Editing an antibody Fv against a Burkholderia HNH endonuclease family protein

The surface covered by the starting antibody on this Burkholderia HNH endonuclease family protein had two main parts: a largely nonpolar helix near the end of the chain, and a neighboring set of loops rich in acidic and polar side chains. All structures and outcomes described here were computed, not measured.

Target sequence: MSRLTKAQREQVRQMFGGRCAYCGTELAQRWHVDHVDPVVRAVETKRAEGGQWRLVGGPPRHPERDVESNWMPSCPPCNISKGQMSLEQWRRWLAGHVASLNAYHPIYRLAKCYGLVQETGASVVFHFERVAARAVLSGAVQ

Starting design: VH: EVQLVESGAEVKKPGSSVKVSCKASGGNFFILYHTWVRQAPGQGLEWVGGFLPVLDTANYAQKFQGRVTITADESTSTAYMELTSLTSEDTAVYYCARGRTPGSLALGPWGQGTLVTVSS VL: DIQLTQSPSSLSASVGDRVTITCQASQDIGKKLNWYQQKPGKAPNLLIYDASTLYTGVPSRFRGSGSGTDFTFTISSLQPEDIATYYCQQSRSVPLTFGQGTRLEIK

This is the structural model for those sequences.
């Protein structure tokens, strides 16, 4: 994985005006360049000092994806949550949380029963998708 | 680096149709705007239309509405433009081009162009 | 539709000259104006996006400025390889539109 120059990193941060491409929150001092389609690294074993084995990252499986059109500025929560998932895998995973809460968390069901939370039924829509829609749906949404 | 490679030159008769392909290498095909721009001999650049896969949304210039279809095949990273009911006025080089980044309609990489000649 | 009027339509200059091309939009497009270079027989190349940002690999002699409706493209010191036609393009919204082009020749 090649490292971005400081100029390249600043260009990425500014893609959405200093906001996370996914959730749209303002980026703090800590933020990440995310690969939308992950480069995926092999796992290797190496002998550490002291003779113990440990797992380390190997070379990327998809180095061709390390280009500007596949970079996104992301906040730590979104970057960590997405991990090595594709965008659509991650969308489905995010959308599935409410079903999981209903199925496996009695405290959530009680909170809902007593009106402390409400389910909106909203779809997962990323900030970069909202930005793109403004440009390509201008006759409908502008 | 990202490259766009278009299909070869075509010679067509009036009234027929043409389908030009544009294969992308590198980057993310799904989240970027894929567009077509043509240039008649000695003339300027004319936008034909585009497609954004993530929003499943096509846009066409008014003069091509009803005659053009722009599609994409994510599995092969290939965009297509089909233009029907060809006339001699459709003789041009057809370029594919792609948005620089998600949400941008500034056109970064361009294909090499496909010459379509319509003659009787 | 957003119309772009580019001036001049053609121009001749000497190596080392400062060259200026203007583009006027029919409505406010913010900074969503881009500049392209097209050499004879080649595809266009992006030089400047969002009015003033140089695209990767573009020499620093190329510069853009402006916002709203009035935009300027400048070559600070013309080089022989800058013989080309230059186009402005708005990226505010579809339909995408281009200026008519400016053909630049070296004296």
């Amino acid at each position: 994985m090649s490292r971005l120059t400081k100029a390249q990193r600043e260009q990425v941060r500014q893609m959405f005006g200093g906001r996370c491409a996914y959730c749209g929150t303002e980026l703090a001092q800590r933020w990440h360049v995310d690969h939308v389609d992950p480069v995926v690294r092999a796992v290797e074993t190496k002998r550490a000092e002291g003779g113990q084995w440990r797992l380390v990252g190997g070379p990327p499986r998809h180095p061709e994806r390390d280009v500007e059109s596949n970079w996104m500025p992301s906040c730590p929560p979104c970057n960590i949550s997405k991990g090595q998932m594709s965008l659509e895998q991650w969308r489905r995973w995010l959308a599935g949380h409410v079903a999981s809460l209903n199925a496996y968390h009695p405290i959530y069901r009680l909170a809902k029963c007593y009106g402390l939370v409400q389910e909106t039924g909203a779809s997962v829509v990323f900030h970069f998708e909202r930005v793109a829609a403004r440009a390509v749906l201008s006759g409908a949404v502008q | 680096e990202v490259q766009l490679v278009e299909s070869g030159a075509e010679v067509k008769k009036p009234g027929s149709s043409v389908k030009v392909s544009c294969k992308a290498s590198g980057g993310n095909f799904f989240i970027l705007y894929h567009t077509w721009v043509r240039q008649a001999p000695g003339q300027g650049l004319e936008w034909v239309g585009g497609f954004l896969p993530v929003l499943d949304t096509a846009n066409y210039a008014q003069k091509f509405q009803g005659r053009v279809t722009i599609t994409a095949d994510e599995s092969t990273s290939t965009a297509y433009m089909e233009l029907t009911s060809l006339t001699s006025e459709d003789t041009a080089v057809y370029y594919c081009a792609r948005g620089r980044t998600p949400g941008s309609l500034a056109l970064g990489p361009w294909g090499q162009g496909t010459l379509v000649t319509v003659s009787s | 539709d957003i119309q772009l009027t580019q001036s001049p339509s053609s121009l001749s200059a000497s190596v080392g000259d400062r060259v200026t091309i203007t583009c006027q939009a029919s409505q406010d497009i913010g900074k969503k104006l881009n500049w392209y270079q097209q050499k004879p027989g080649k595809a266009p190349n992006l030089l400047i996006y969002d009015a003033s940002t140089l695209y990767t690999g573009v020499p620093s002699r190329f510069r853009g400025s402006g916002s709203g409706t009035d935009f300027t493209f400048t070559i600070s010191s013309l080089q022989p390889e800058d013989i080309a036609t230059y186009y402005c393009q708005q990226s505010r919204s579809v339909p995408l539109t281009f200026g008519q082009g400016t053909r630049l020749e070296i004296k």

Binder residues carry H: for the heavy chain or L: for the light chain, and target residues have no prefix. Numbering runs sequentially along each chain rather than by an antibody scheme.

At the start, H:I31, H:Y33, H:L55, H:L105 and L:V94 lay against the helix between F128 and V136. On the loops, H:N28 hydrogen-bonded to D37 and N70, and H:R100 formed a salt bridge with E68. Each round applied edits chosen by a script to the current lead, meaning the best design so far.

Round 1 made H:L32I, H:R100I and H:L105V. The short version: likely much worse binding. H:L32 had rested on S69, H:R100 had paired with E68, and H:L105 had covered A135 and V136. The variant could not be placed reliably, so its contacts were unknown. Isoleucine cannot form a salt bridge, which offered one plausible cause.

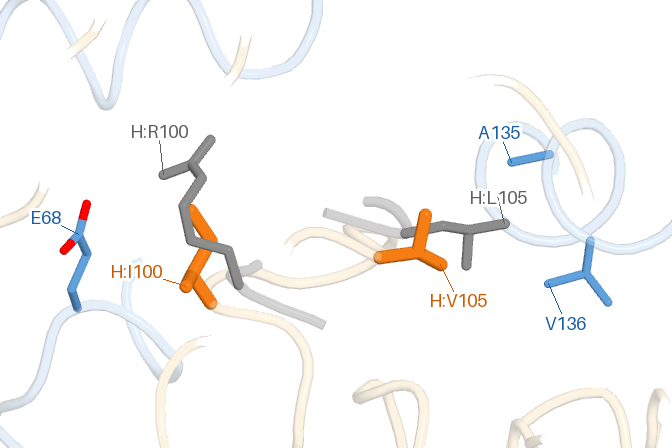
H:R100I and H:L105V near E68, A135 and V136, with old side chains in gray, new ones in orange and target residues in blue. In every panel, a dashed line is a polar contact in that particular model; the text follows the consensus of the predictions, so the two can differ.

Once the binder acquired H:G26D, H:G27S and L:S93N in round 2, the complex was predicted to be far less stable. Both glycines had grazed E64, and L:S93 had brushed A135 and S138. No dependable arrangement emerged. Such light contacts explained little, though the aspartate may have repelled E64, or the loop may have needed glycine's flexibility.

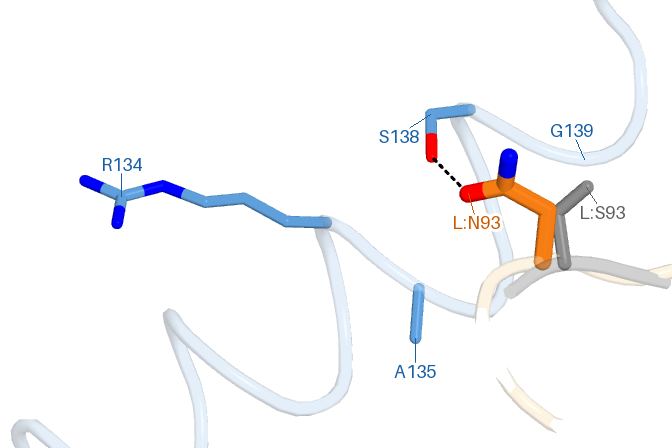
L:S93N with target residues R134, A135, S138 and G139.

In round 3, H:G27I, H:R100K and H:G103E within the binding region strongly disfavored predicted binding. The glycines had sat close to the target, H:G27 by V67 and S69, and H:G103 by V131 and A132. New contacts were uncertain, but larger residues may have lacked room. Lysine kept the charge facing E68, though not arginine's hydrogen-bonding geometry.

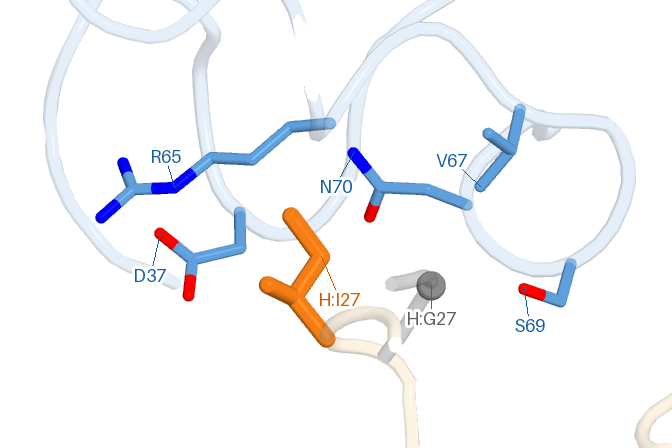
H:G27I with target residues D37, R65, V67, S69 and N70.

Round 4's H:F30N, H:I31Q and L:Y49P rendered the binder about equally potent at binding in the prediction. Contacts from H:F30 to E88 and L:Y49 to Q11 disappeared, while H:Q31 kept F128 and traded V36 for L87. Nearby, H:N28 lost its bond to N70 but gained a backbone bond to D37, and H:V2 met V67. Gains and losses perhaps balanced, and the starting design remained the current lead.

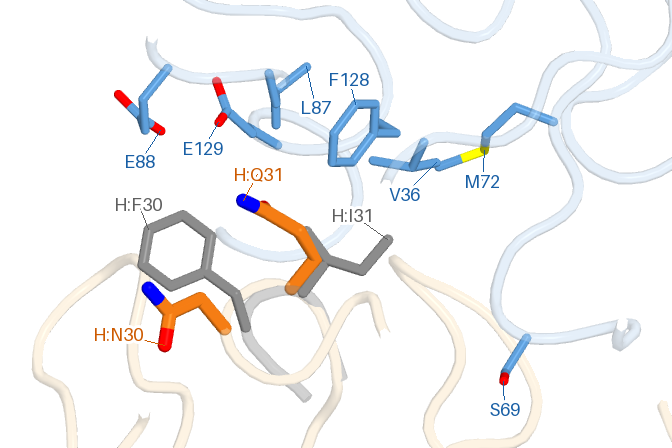
H:I31Q and H:F30N with target residues including V36, L87, E88 and F128.

With H:I31G, H:Y33H and L:Y49I in round 5, the modelled interaction lost much of its strength against the current lead, and its geometry was unresolved. H:I31 had contacted V36 and F128, and H:Y33 had contacted V136. Since round 4 had tolerated losing the L:Y49 bond to Q11, reduced heavy-chain packing seemed the likelier cause. Glutamine at H:31 could still reach F128, whereas glycine has no side chain to offer.

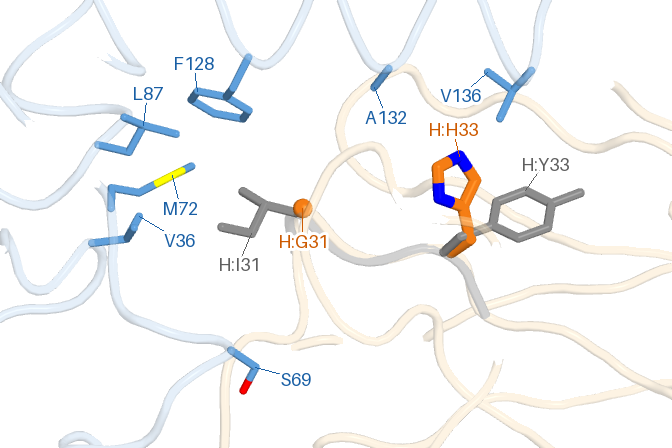
H:I31G and H:Y33H, overlaid on the earlier design's pose, with target residues including V36, F128 and V136.

In round 6, the predicted grip of the H:F30I, H:L52N and L:R92W variant loosened sharply. H:F30 had leaned on E88, H:L52 had skimmed A132 and V136, and L:R92 had just reached A135. Without a trustworthy new structure the cause stayed open, although polar asparagine or bulky tryptophan may have fitted that nonpolar helix poorly.

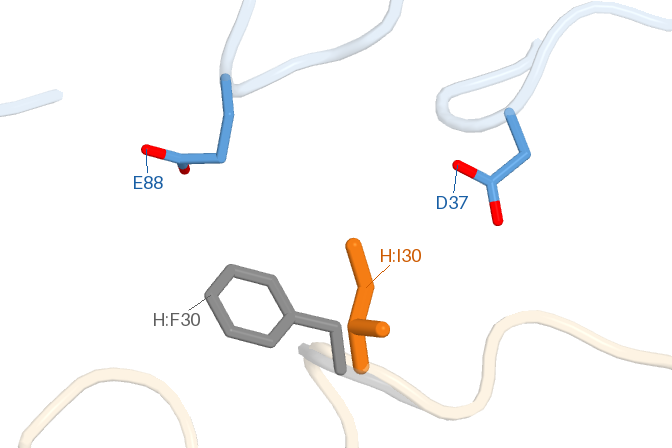
H:F30I, overlaid on the earlier design's pose, with target residues D37 and E88.

Round 7 brought H:G26S, H:Y33Q and H:N59L: in short, likely far worse binding. H:G26 had only grazed E64, but the other two had held V136, H:Y33 by packing and H:N59 by a hydrogen bond to its backbone. The variant's placement was unreliable. Leucine's side chain cannot make that bond and glutamine lacks a ring, so both holds may have weakened.

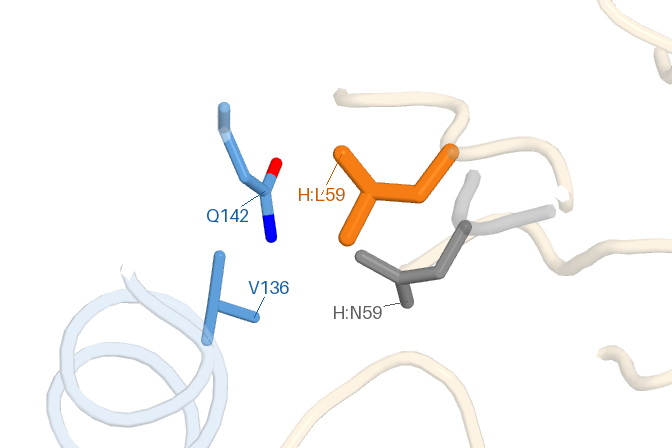
H:N59L with target residues V136 and Q142.

Given H:F30S, H:T101I and L:S93R in round 8, the complex was expected to be much less stable. H:F30 had met E88, H:T101 had lain against M15 and E68, and L:S93 had lightly touched A135 and S138. No clear binding mode emerged, and the old contacts did not single out a cause.

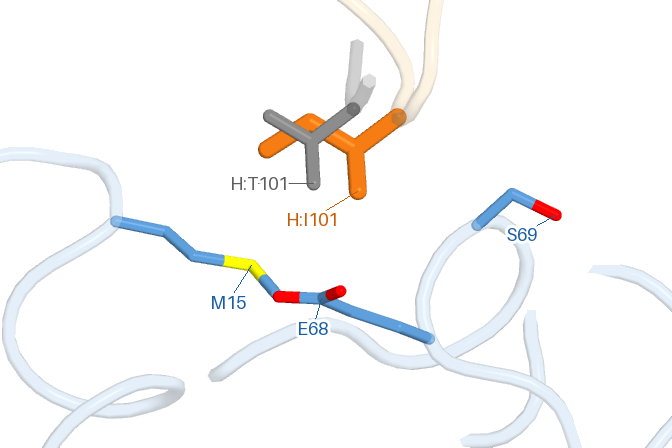
H:T101I with target residues M15, E68 and S69.

In round 9, H:P102G, L:S93R and L:L96F in the binding loops favored predicted binding, and all three were carried forward in the current lead. L:L96 had made no lasting contact, whereas L:F96 pressed against A135 and V136. H:G102 gave up proline's packing on M72 and only brushed M15 and F16, while L:R93 grazed A135. Elsewhere, H:N28 gained a backbone bond to S69, H:T101 lost its packing against E68, and H:L105 eased away from A135. The larger aromatic side chain plausibly reached nonpolar surface that leucine could not, though no variant isolated its effect.

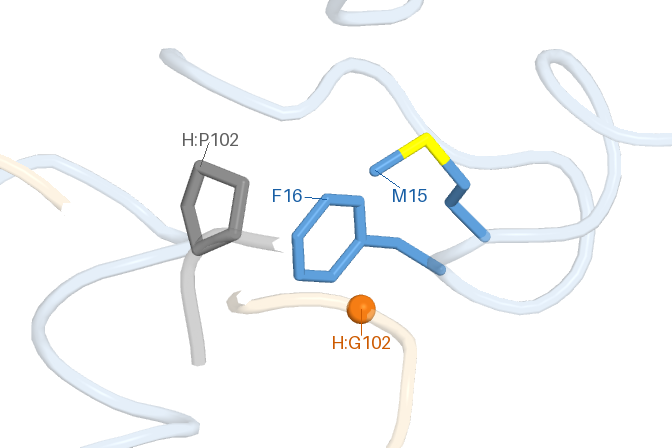
H:P102G with target residues M15 and F16, the old binder overlaid on the new pose.

Round 10's H:L105A, L:R93K and L:F96D left the binder far less potent in computed binding. All three positions had bordered A135, with L:F96 making the substantial contact there and at V136. The new interface could not be defined. Replacing the ring with a carboxylate was a likely liability, because burying a charge against nonpolar side chains strips away its water without supplying a partner.

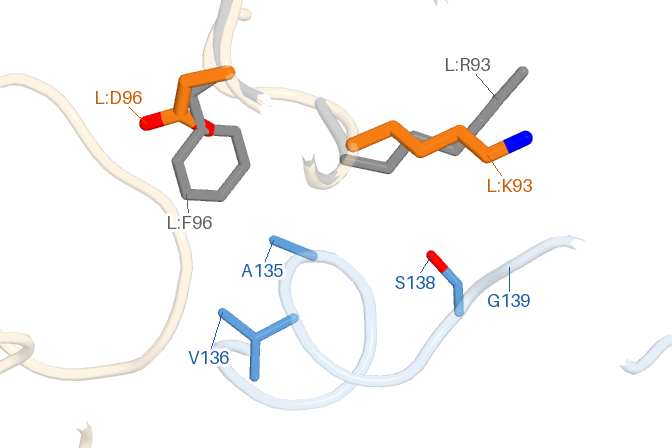
L:F96D and L:R93K, overlaid on the earlier design's pose, with target residues A135, V136, S138 and G139.

In round 11, the interaction made by the H:V54I, H:T57F and L:F96Y variant lost considerable predicted strength against the current lead. H:V54 had fitted against F128 and E129, H:T57 against L137, and L:F96 against A135 and V136. Every edit enlarged a residue already in contact, which suggested crowding, but there was no reliable structure to check.

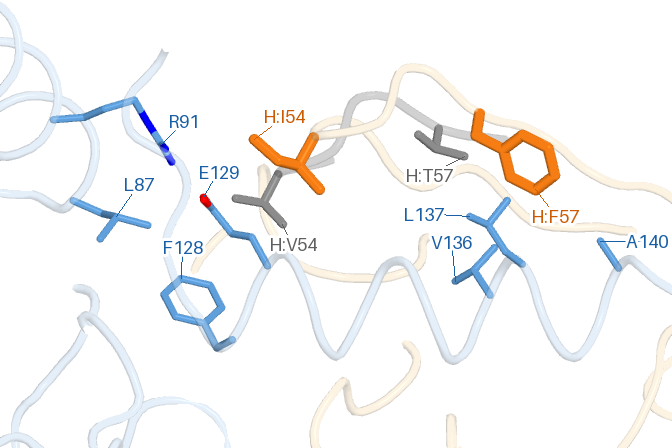
H:V54I and H:T57F with target residues including F128, E129, V136 and L137.

With H:F30N, H:T57W and H:N59V in round 12, the modelled grip slackened greatly, leaving the binder's position uncertain. H:F30 had covered L87 and E88, but asparagine there had been tolerated in round 4. Suspicion therefore fell more on placing tryptophan beside L137 and on removing the H:N59 bond to the V136 backbone.

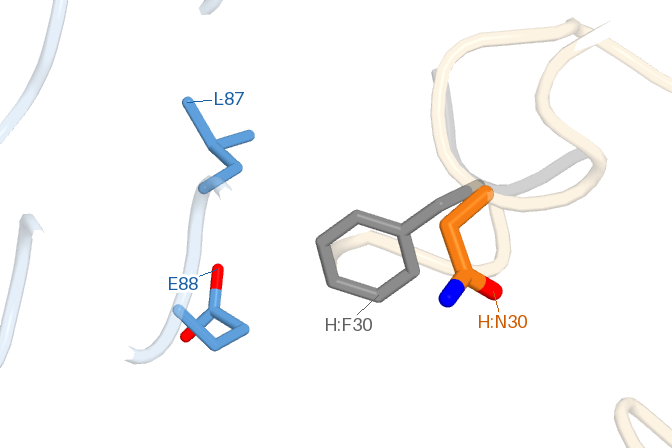
H:F30N, overlaid on the earlier design's pose, with target residues L87 and E88.

For round 13's H:N28R, L:T56S and L:S91A, the short version was that binding was likely much worse. L:T56 had made only glancing contact with Q11 and E68, and L:S91 with A135, but H:N28 had bonded to D37, S69 and N70. New contacts could not be assigned. Arginine's charge might seem suited to D37, yet its length may have disrupted that compact network.

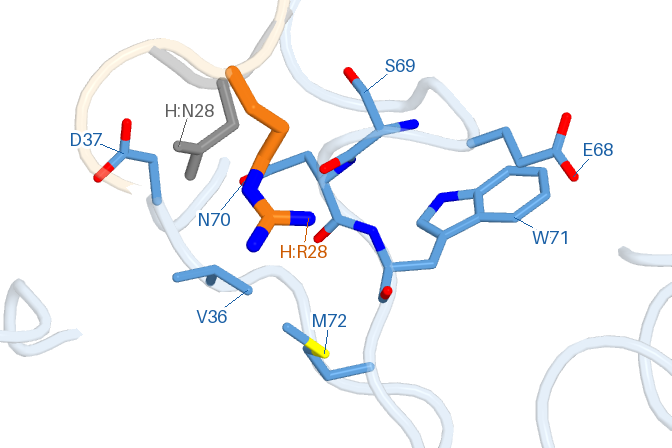
H:N28R, overlaid on the earlier design's pose, with target residues including D37, S69 and N70.

When the binder took on H:N28Q, H:T57A and L:R92H in round 14, the complex was computed to be far less stable. The binder sat differently on the target. H:Q28 had left D37, S69 and N70 for faint contacts with E88, R91 and E129. H:A57 only skimmed L137, and position L:92 drifted from R134 and A135 to G139 and A140. Together with round 13, this suggested that asparagine's short reach mattered, although neither round changed it alone.

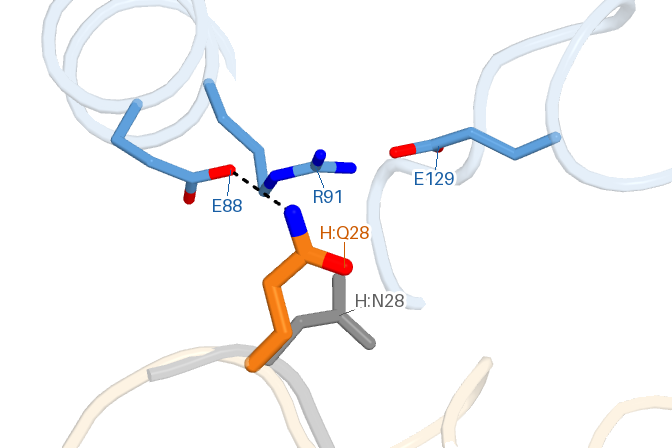
H:N28Q with target residues E88, R91 and E129, the old binder overlaid on the new pose.

In round 15, H:L32I, H:N59P and L:V94I at the interface heavily disfavored modelled binding. H:L32 had rested on S69, H:N59 had bonded to the V136 backbone, and L:V94 had packed against V136 while pairing backbone to backbone with A135. No convincing placement was found. Proline removed a hydrogen-bonding side chain and may also have distorted the backbone around it.

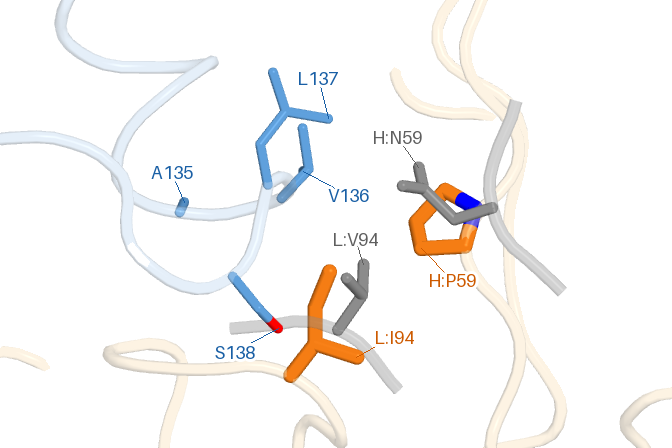
L:V94I and H:N59P with target residues A135, V136, L137 and S138.

Round 16's H:T57V, H:T101I and L:Y55R rendered the binder more potent in predicted binding, and this variant became the current lead. H:V57 kept L137 and added V136. H:T101 had by then settled against F128, and H:I101 extended that contact to F16 and A132. Position L:55 made no sustained contact before or after, while H:R100 gained packing against E68.

Both threonine edits exchanged a hydroxyl for hydrocarbon beside nonpolar residues, a plausible source of the gain. Valine also matches threonine's size, unlike the phenylalanine, tryptophan and alanine tried at H:57. H:T101I had appeared in the much poorer variant of round 8, so its value may have depended on the accompanying edits or on the glycine now at H:102.

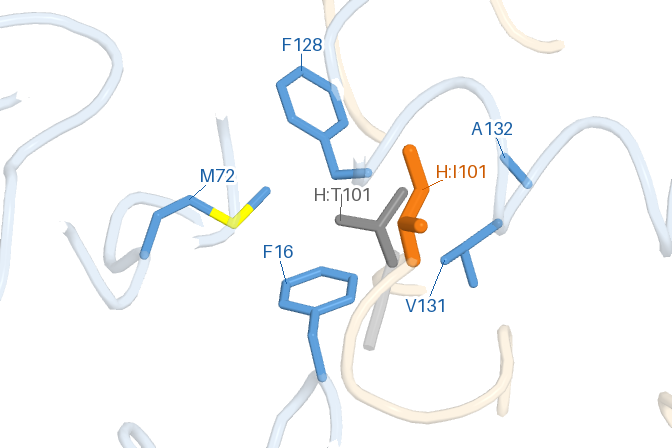
H:T101I with target residues F16, M72, F128, V131 and A132.

The round 16 design was the best overall, with predicted binding far better than the start. It carried H:P102G, L:S93R and L:L96F from round 9, together with H:T57V, H:T101I and L:Y55R.

Final design: VH: EVQLVESGAEVKKPGSSVKVSCKASGGNFFILYHTWVRQAPGQGLEWVGGFLPVLDVANYAQKFQGRVTITADESTSTAYMELTSLTSEDTAVYYCARGRIGGSLALGPWGQGTLVTVSS VL: DIQLTQSPSSLSASVGDRVTITCQASQDIGKKLNWYQQKPGKAPNLLIYDASTLRTGVPSRFRGSGSGTDFTFTISSLQPEDIATYYCQQSRRVPFTFGQGTRLEIK

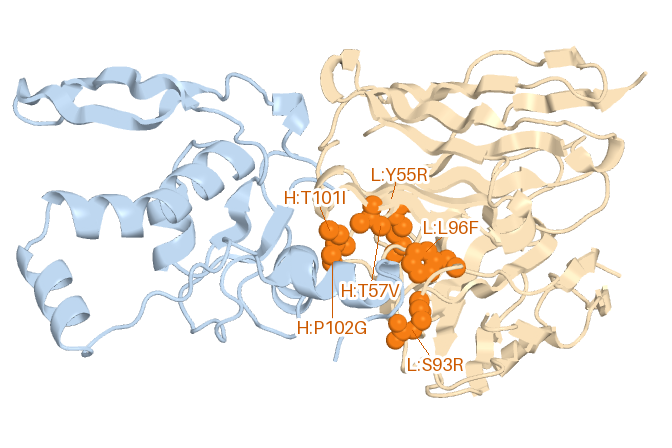
The whole final complex, with the target in pale blue, the binder in pale orange and side chains that differ from the start as orange spheres.

The predictions favored close-fitting nonpolar cover on and around the target's helix: isoleucine at H:101 against F16, F128 and A132, valine at H:57 against V136 and L137, and phenylalanine at L:96 against A135 and V136. H:I31, H:Y33, H:V54, H:L55 and L:V94 completed that surface. They also favored keeping the polar anchors, namely a short amide at H:28 for N70, arginine at H:100 for E68, and asparagine at H:59 for the V136 backbone. H:F30 and L:Y49 appeared more dispensable.

The changes to avoid, on these predictions, were removing those anchors, putting a large ring at H:57, adding charge or a hydroxyl at L:96, and replacing the glycines at H:26, H:27 and H:103. Because edits always came in groups, each of these preferences remained an inference from combinations.